# Fitting a helical minibinder to a YtkA-like domain

A β-sheet surface is an awkward partner for a helical protein. Exposed stretches of strand offer backbone groups for hydrogen bonding, yet a helix spends most of its own backbone groups internally. The site considered here, on a YtkA-like domain-containing protein from Bacillus thermotolerans, adds a second difficulty: lysines, glutamates and histidines lie among its few hydrophobic side chains, so a binder has to accommodate charge as well as shape.

The target sequence is: MLEVEILVPEKISLNQETILKVQVTQGKEYVEDAKEVKFELWKENQKKNSELLLAEHQGNGIYSVNKTFDEKGTYHLQTHVTARSLHTMPTKKLVVGELPKEETQSSGEGS

The starting binder, 71 residues long, is: QYNLSLEELYKILENMERNGQFSVEEYKKIILRIYYKAKNDKEALKEFRKEFPSWHKKTSSILDDVLEKIQ

Predicted complex (target, then binder):
């Protein structure tokens, strides 16, 4: 049985490069020879408009691709892993939200 | 020889995909069983032709050899 750990932040800043990655294992072994790892990415309720991104092996069973998001919202990342005669496609929800901001609101709050 | 209905075969594919991990060989076998059961039934073949591109898109490296067999 393949085990896939999706290693991405749940909250992602707009207009900053984000690394989307998985670590693929079988038992205690890193799976470094996956036939193909694709990431399918879509905005909530818009799966028909999904984007496919081909991931590259980085070592130790880690497969990754870089993505910069330019629209805020809730996204789903489905990771399609084909390895060892198995196919698995776990999904994780991503929140792509606010642009990075200065911490300018640290003065006392008004109630 | 176990003779599943088309509805049962489509259900098996749905369950494989919902469980999130499946044998490549079993996935191909189920798709081929659907094809061979459907190919002499106009409505069933139409349904298969409508569904296959979706399966192929998700798993394209897996189903290329299936594509040759169903043409």
């Amino acid at each position: 049985m393949l085990e896939v750990e999706i290693l991405v932040p749940e909250k992602i800043s707009l207009n900053q490069e984000t690394i989307l990655k998985v670590q693929v294992t079988q038992g205690k072994e890193y799976v470094e020879d996956a036939k193909e790892v694709k990431f399918e990415l879509w905005k909530e309720n818009q799966k028909k408009n999904s984007e496919l991104l081909l991931a590259e092996h980085q070592g130790n069973g880690i497969y990754s691709v870089n993505k910069t998001f330019d629209e805020k919202g809730t996204y789903h990342l489905q990771t399609h892993v084909t390895a060892r005669s198995l196919h698995t496609m776990p999904t994780k929800k991503l929140v792509v939200g606010e642009l990075p901001k200065e911490e300018t609101q640290s003065s006392g709050e008004g109630s | 020889q176990y003779n599943l209905s088309l509805e049962e075969l489509y259900k098996i594919l749905e369950n494989m995909e919902r469980n999130g991990q499946f044998s490549v060989e079993e996935y191909k076998k189920i798709i081929l069983r659907i094809y061979y059961k459907a190919k002499n039934d106009k409505e069933a073949l139409k349904e298969f032709r409508k569904e296959f591109p979706s399966w192929h898109k998700k798993t394209s490296s897996i189903l290329d050899d299936v594509l040759e067999k169903i043409q």

All structures and binding outcomes here are computed, and none has been checked by experiment.

The starting design meets the target in two regions. Binder residues 17 to 24, spanning the loop between helices 1 and 2, lie along the target segment from Ser85 to Met89. Binder residues 57 to 62, where helix 3 turns into helix 4, cover target Lys35, Glu36, Lys38, Leu52, His80, Thr82 and His87. Each trial modifies the current lead, the best design so far, and is compared with it.

## The loop after helix 1 and the start of helix 4

When trial 1 puts G20P into the binder, predicted affinity falls sharply. The backbone of binder Gly20 hydrogen-bonds to target Thr88 and to the backbone of Met89, whereas the proline variant has no reliable docked position. Glycine can adopt conformations that other residues find costly, and the loop may need that freedom here. Proline also lacks a backbone NH to donate.

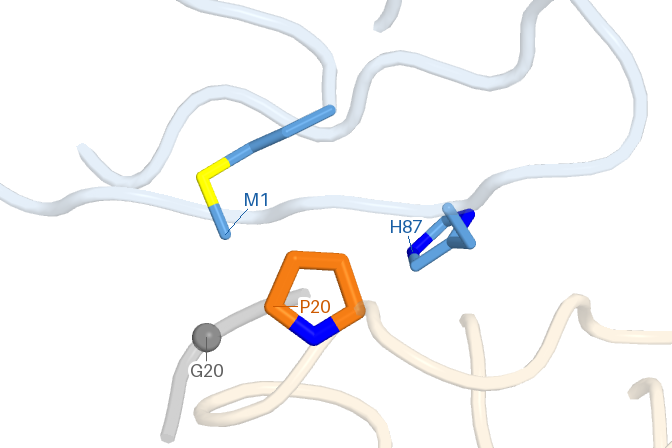
G20P is overlaid on the earlier design's pose near target Met1 and His87, with the old side chain gray, the new one orange and target residues blue. Each close-up shows one of several predicted models, with close polar atoms joined by dashes; a bond that most other predictions lack is treated as absent in the text.

Evaluating E17P in trial 2 gives a prediction of poorer binding. Binder Glu17, in helix 1, rests against target Met89, but with proline there the complex cannot be modelled with confidence. Proline interrupts helical hydrogen bonding, which may add to the cost of removing the glutamate side chain.

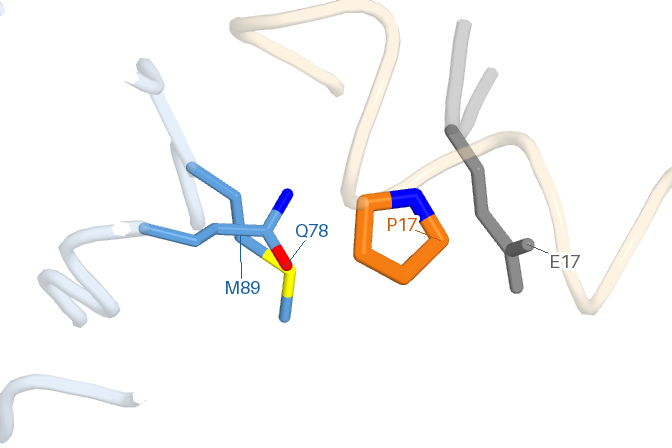
E17P is shown with target Gln78 and Met89.

With G20K and S61K in place, the binder of trial 3 is predicted to underperform the current lead by a wide margin. Originally Gly20 bonds to target Thr88 and Met89, while binder Ser61, in helix 4, touches target Lys35 and Glu36. The variant yields no trustworthy pose. Losing glycine could strain the loop, and Lys61 could be repelled by Lys35, but the paired changes cannot be separated.

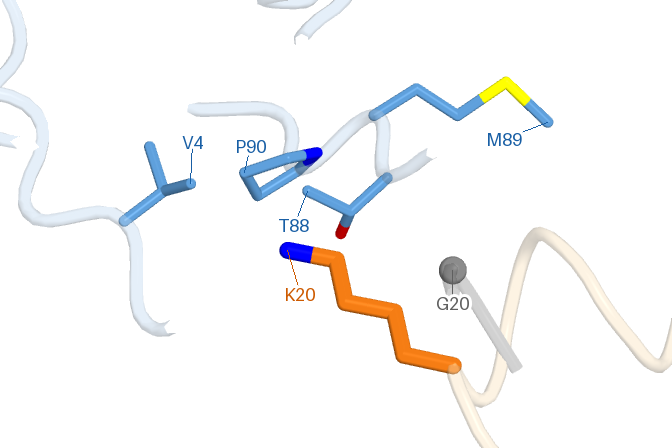
G20K is overlaid on the earlier design's pose beside target Val4, Thr88, Met89 and Pro90.

If S61A alone is engineered into the binder, as in trial 4, the target is expected to find it a much looser partner. The serine's contacts with target Lys35 and Glu36 give way to an uncertain placement of the whole binder. Alanine removes only a hydroxyl group, and the starting contacts do not explain so large an effect.

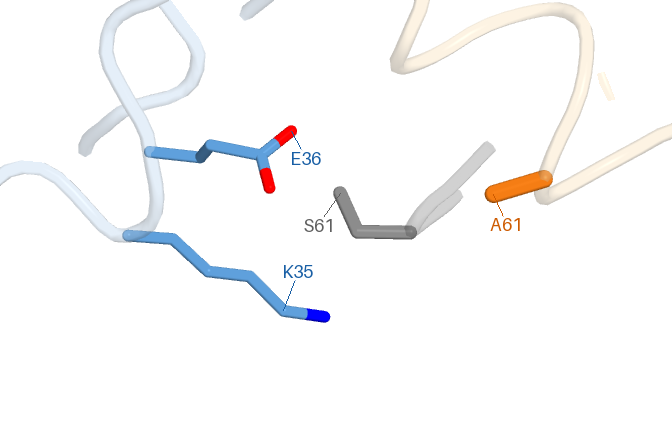
S61A is overlaid on the earlier design's pose next to target Lys35 and Glu36.

The E17Y variant of trial 5 is predicted to bind far less avidly than the current lead. An aromatic ring can be a good neighbor for methionine, yet replacing the glutamate that touches target Met89 leaves no dependable binding mode. Tyrosine disturbs a helix much less than proline does, so helix breaking cannot be the general explanation at position 17.

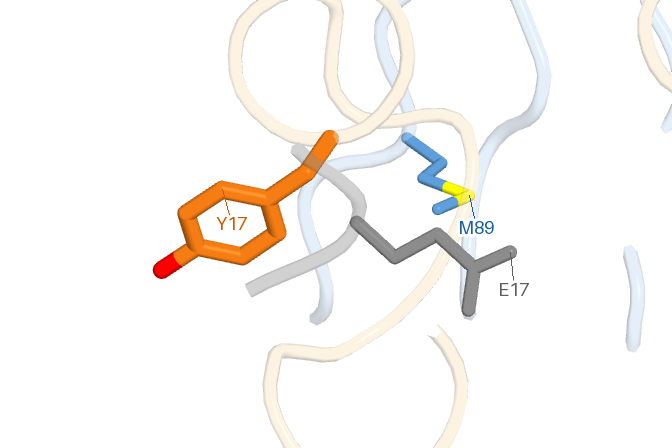
E17Y is overlaid on the earlier design's pose alongside target Met89.

In trial 6, the variant carrying Q21Y and F22I shows much poorer predicted binding. Binder Gln21 lies against target Met1, Leu2 and Thr88 and hydrogen-bonds to the Leu2 backbone. Binder Phe22 pairs its backbone with that of target His87 and also leans on that residue. The variant cannot be placed reliably. Isoleucine lacks the flat ring that may suit histidine, but either change could be responsible.

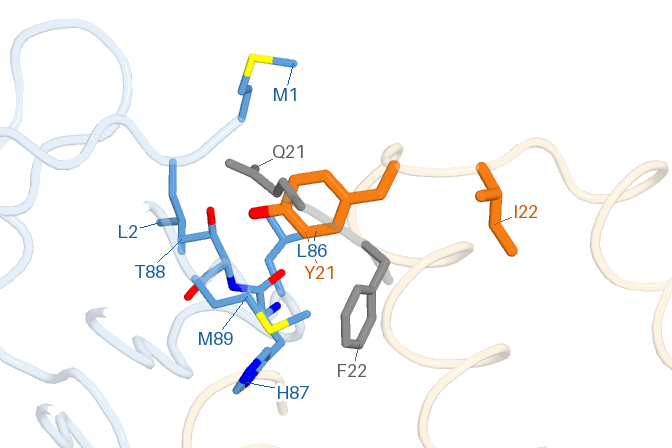
Q21Y and F22I are overlaid on the earlier design's pose among target Met1, Leu2 and Leu86 to Met89.

When trial 7 introduces E17M and F22L, computed affinity again drops steeply. The old side chains meet target Met89 and His87 respectively, and the new ones support no convincing complex. Both replacements are hydrophobic, which suggests that nonpolar character alone is not enough here, although neither is tested separately.

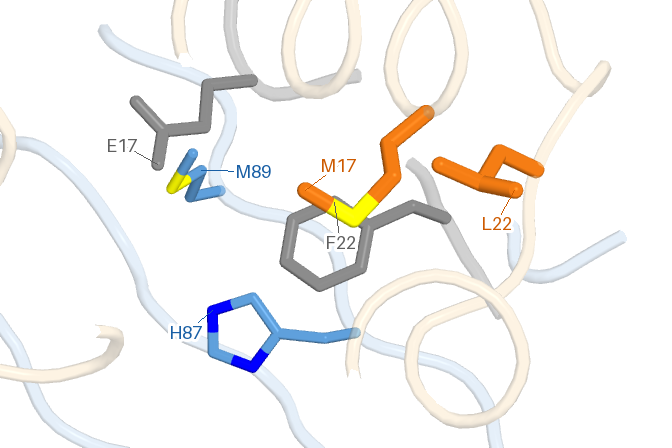
F22L and E17M are overlaid on the earlier design's pose with target His87 and Met89.

Evaluating Q21K in trial 8 shows that its predicted binding is far weaker. Lysine replaces the neutral amide of the residue that reaches target Met1, Leu2 and Thr88, and the docking becomes uncertain. A long, charged side chain may fit poorly in this largely uncharged corner. With such varied changes all unsettling the complex, the starting pose may also simply be marginal. The starting design remains the current lead.

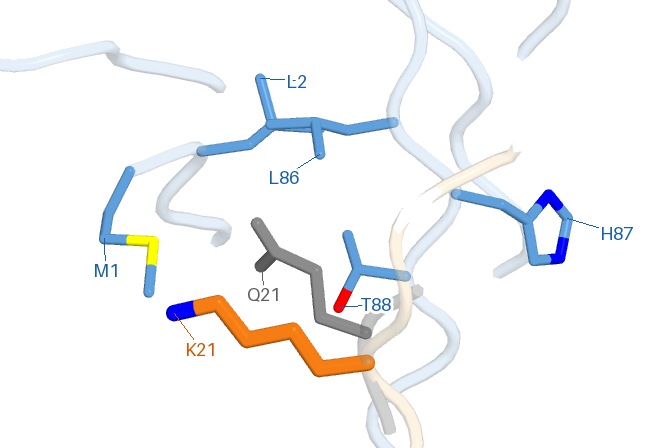
Q21K is shown with target Met1, Leu2, Leu86, His87 and Thr88.

## The turn between helices 3 and 4

With T59R in place, the binder of trial 9 is predicted to outperform the current lead by a large margin. Binder Thr59, in the connecting loop, only rests against target His87. Arg59 keeps that contact and adds a hydrogen bond to the same residue. Arginine's reach and its flat, donor-rich guanidinium group plausibly suit the histidine, which binder Phe22 also engages, so this interaction may help hold both regions in register. T59R is carried forward.

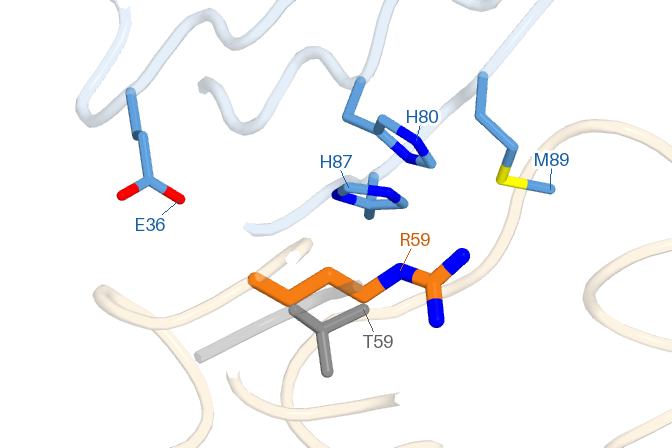
T59R is shown with target Glu36, His80, His87 and Met89.

If K57R is added in trial 10, the target is expected to find the binder an essentially unchanged partner. Binder Lys57, in helix 3, lies on target Leu52 and hydrogen-bonds through its backbone to Lys38. Arginine preserves both interactions and bonds to the backbone of target Ser50, while binder Lys58 gains a salt bridge to target Glu40. Exposed polar contacts compete with water, which may be why these bring no net benefit. Lys57 stays.

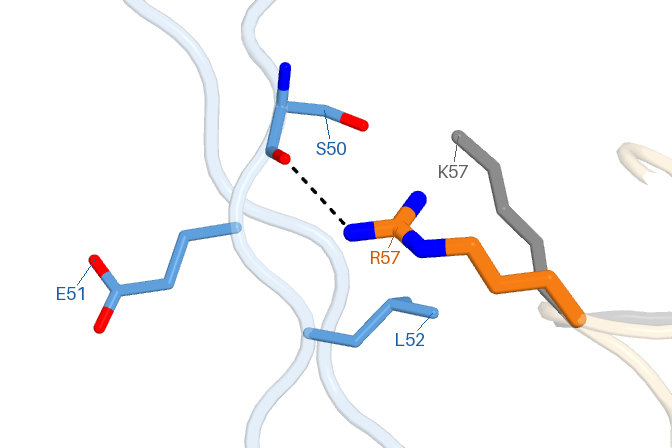
K57R is shown with target Ser50, Glu51 and Leu52.

## Helices 2 and 4 around target Thr82

The trial 11 variant, with V24A and S61D, is expected to bind much less avidly than the current lead. Alanine at position 24, in helix 2, keeps the backbone pairing with target Ser85 but loses valine's close fit against Ser85 and Leu86. In the current lead, Ser61 hydrogen-bonds to target Glu36. Asp61 bonds to Glu36 through its backbone and gains a hydrogen bond to Thr82, but it places a negative charge beside the glutamate. Lost packing and charge repulsion are both plausible causes.

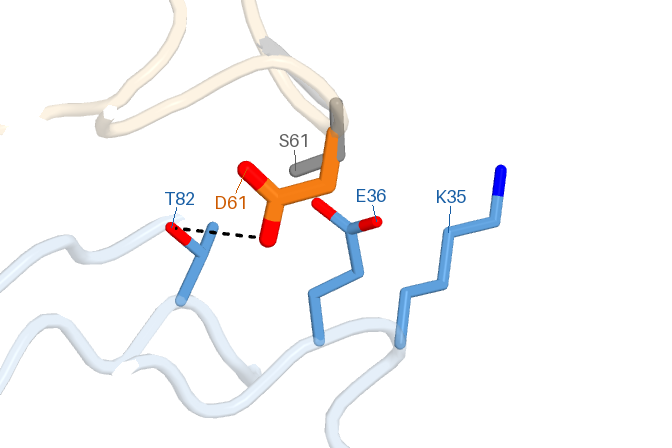
S61D is shown with target Lys35, Glu36 and Thr82.

In trial 12, the variant with V24I and S60N shows poorer predicted binding. Ile24 retains valine's contacts and extends to target Thr82. Binder Ser60, in helix 4, hydrogen-bonds to target Glu36 and Lys38; Asn60 keeps the Lys38 bond and the backbone bond to Glu36 but loses the side-chain bond to that glutamate. A small hydroxyl, able to donate and accept, may fit best between these opposite charges, though crowding by isoleucine cannot be excluded.

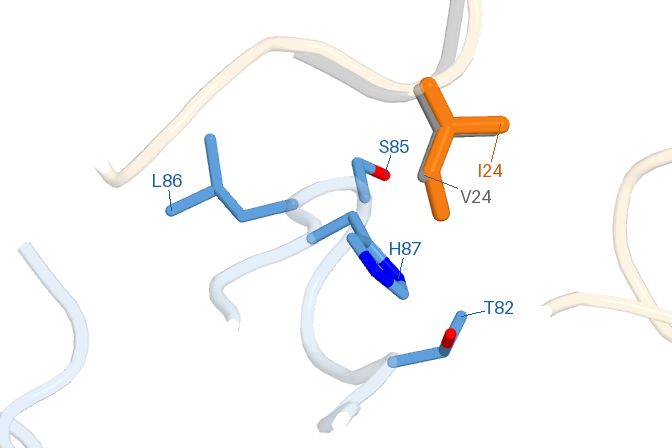
V24I is shown with target Thr82, Ser85, Leu86 and His87.

## Helix 3 around target Glu40 and Ser50

When trial 13 puts I34L and K58R into the binder, predicted affinity rises. Position 34, in helix 2, makes no persistent target contact with either side chain. Binder Lys58 touches target His80 but sits near the like-charged Lys47. Arg58 keeps the His80 contact, no longer shows that repulsive pairing, and lies against target Glu40 in a salt bridge. This is the more visible explanation, but Leu34 could contribute through the binder's own fold. Both changes enter the current lead.

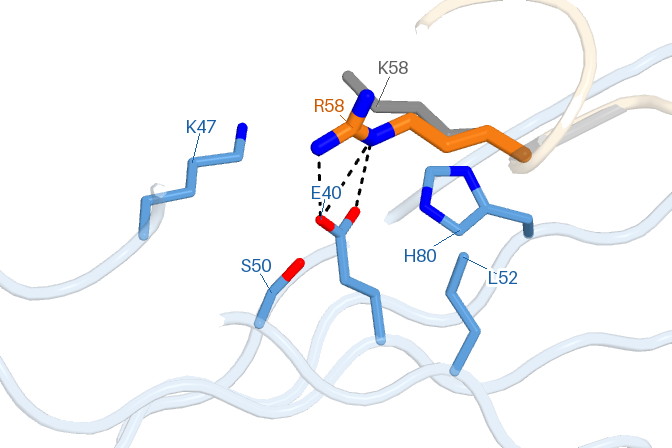
K58R is shown with target Glu40, Lys47, Ser50, Leu52 and His80.

Evaluating K57R on this new background in trial 14 finds computed binding essentially unchanged. The contacts with target Lys38 and Leu52 persist, and arginine now hydrogen-bonds to both the backbone and the side chain of Ser50. As before, the shared features of lysine and arginine seem to matter more than the extra bonds. Lys57 is kept.

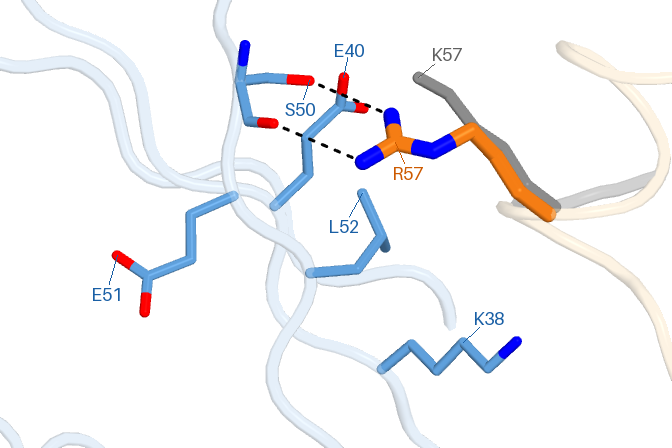
K57R is shown with target Lys38, Glu40, Ser50, Glu51 and Leu52.

## The rim at target Thr88 and Lys35

With Q21P and S61A in place, the binder of trial 15 is predicted to outperform the current lead. Pro21 touches only target Thr88, giving up glutamine's contacts with Met1 and Leu2. Ala61 still lies against target Lys35 and Glu36 and bonds to Glu36 through its backbone, but the serine's side-chain hydrogen bond is gone. These losses do not explain the gain. Proline may preorganize the loop, and alanine may stabilize helix 4, though neither can be credited alone. S61A was strongly unfavorable by itself in trial 4, so its effect appears to depend on the surrounding sequence. Both changes are carried forward.

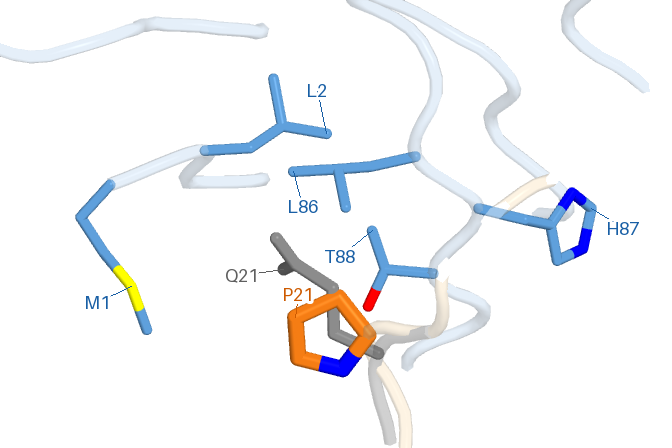
Q21P is shown with target Met1, Leu2, Leu86, His87 and Thr88.

If D65E is engineered into the binder in trial 16, the target is expected to bind it about as tightly as before. Binder Asp65, in helix 4, has no lasting target contact, whereas the longer glutamate forms a salt bridge with target Lys35. Meanwhile, binder Arg59 loses its hydrogen bond to His87. The gain and loss may offset each other, and Asp65 stays.

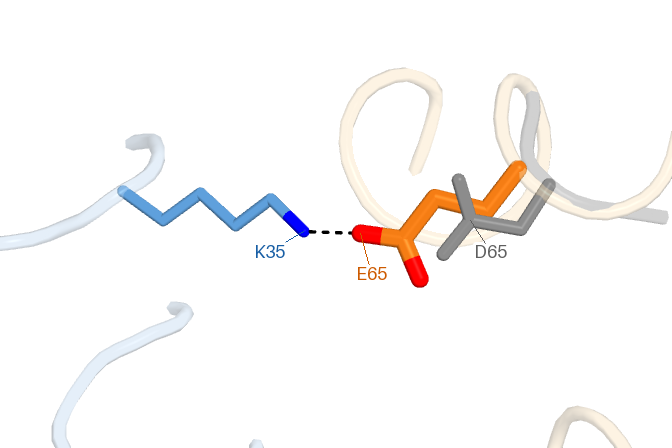
D65E is shown with target Lys35.

## What this surface asks of a binder

The best design is that of trial 15, which carries Q21P, I34L, K58R, T59R and S61A. Its interface is modelled with confidence, and its predicted binding is far better than that of the starting design.

Its sequence is: QYNLSLEELYKILENMERNGPFSVEEYKKIILRLYYKAKNDKEALKEFRKEFPSWHKRRSAILDDVLEKIQ

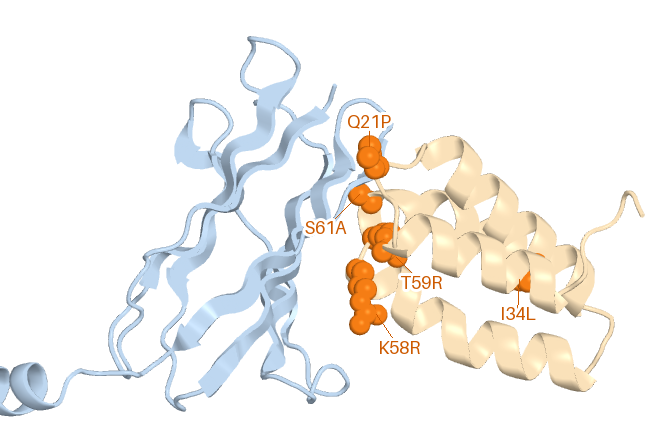
The whole final complex shows the target in pale blue and the binder in pale orange, with side chains that differ from the start as orange spheres.

The predictions favor a binder that grips target His87 from both regions. Arginine at binder position 59, the only change shown to help by itself, supplies a hydrogen bond, while Phe22 and Ile62 lie against the same histidine. Phe22 and Val24 also pair their backbones with the target's His87 and Ser85, and valine covers Leu86. An aromatic residue at 22 and valine at 24 are the safest choices, although their replacements were tried only alongside other changes.

Across the charged face, the models favor arginine at 58 opposite target Glu40, lysine or arginine at 57 over Leu52, serine at 60 between Glu36 and Lys38, and a small, uncharged residue at 61. Proline at 21 and alanine at 61 are supported as a pair, once both arginines and Leu34 are present.

The predictions discourage charged residues at 61, lysine or tyrosine at 21, and replacement of Gly20 or Glu17, with the caveat that most of this evidence comes from the starting design and some from paired changes. Extra polar contacts at the rim, with target Ser50 or Lys35, offer no expected improvement.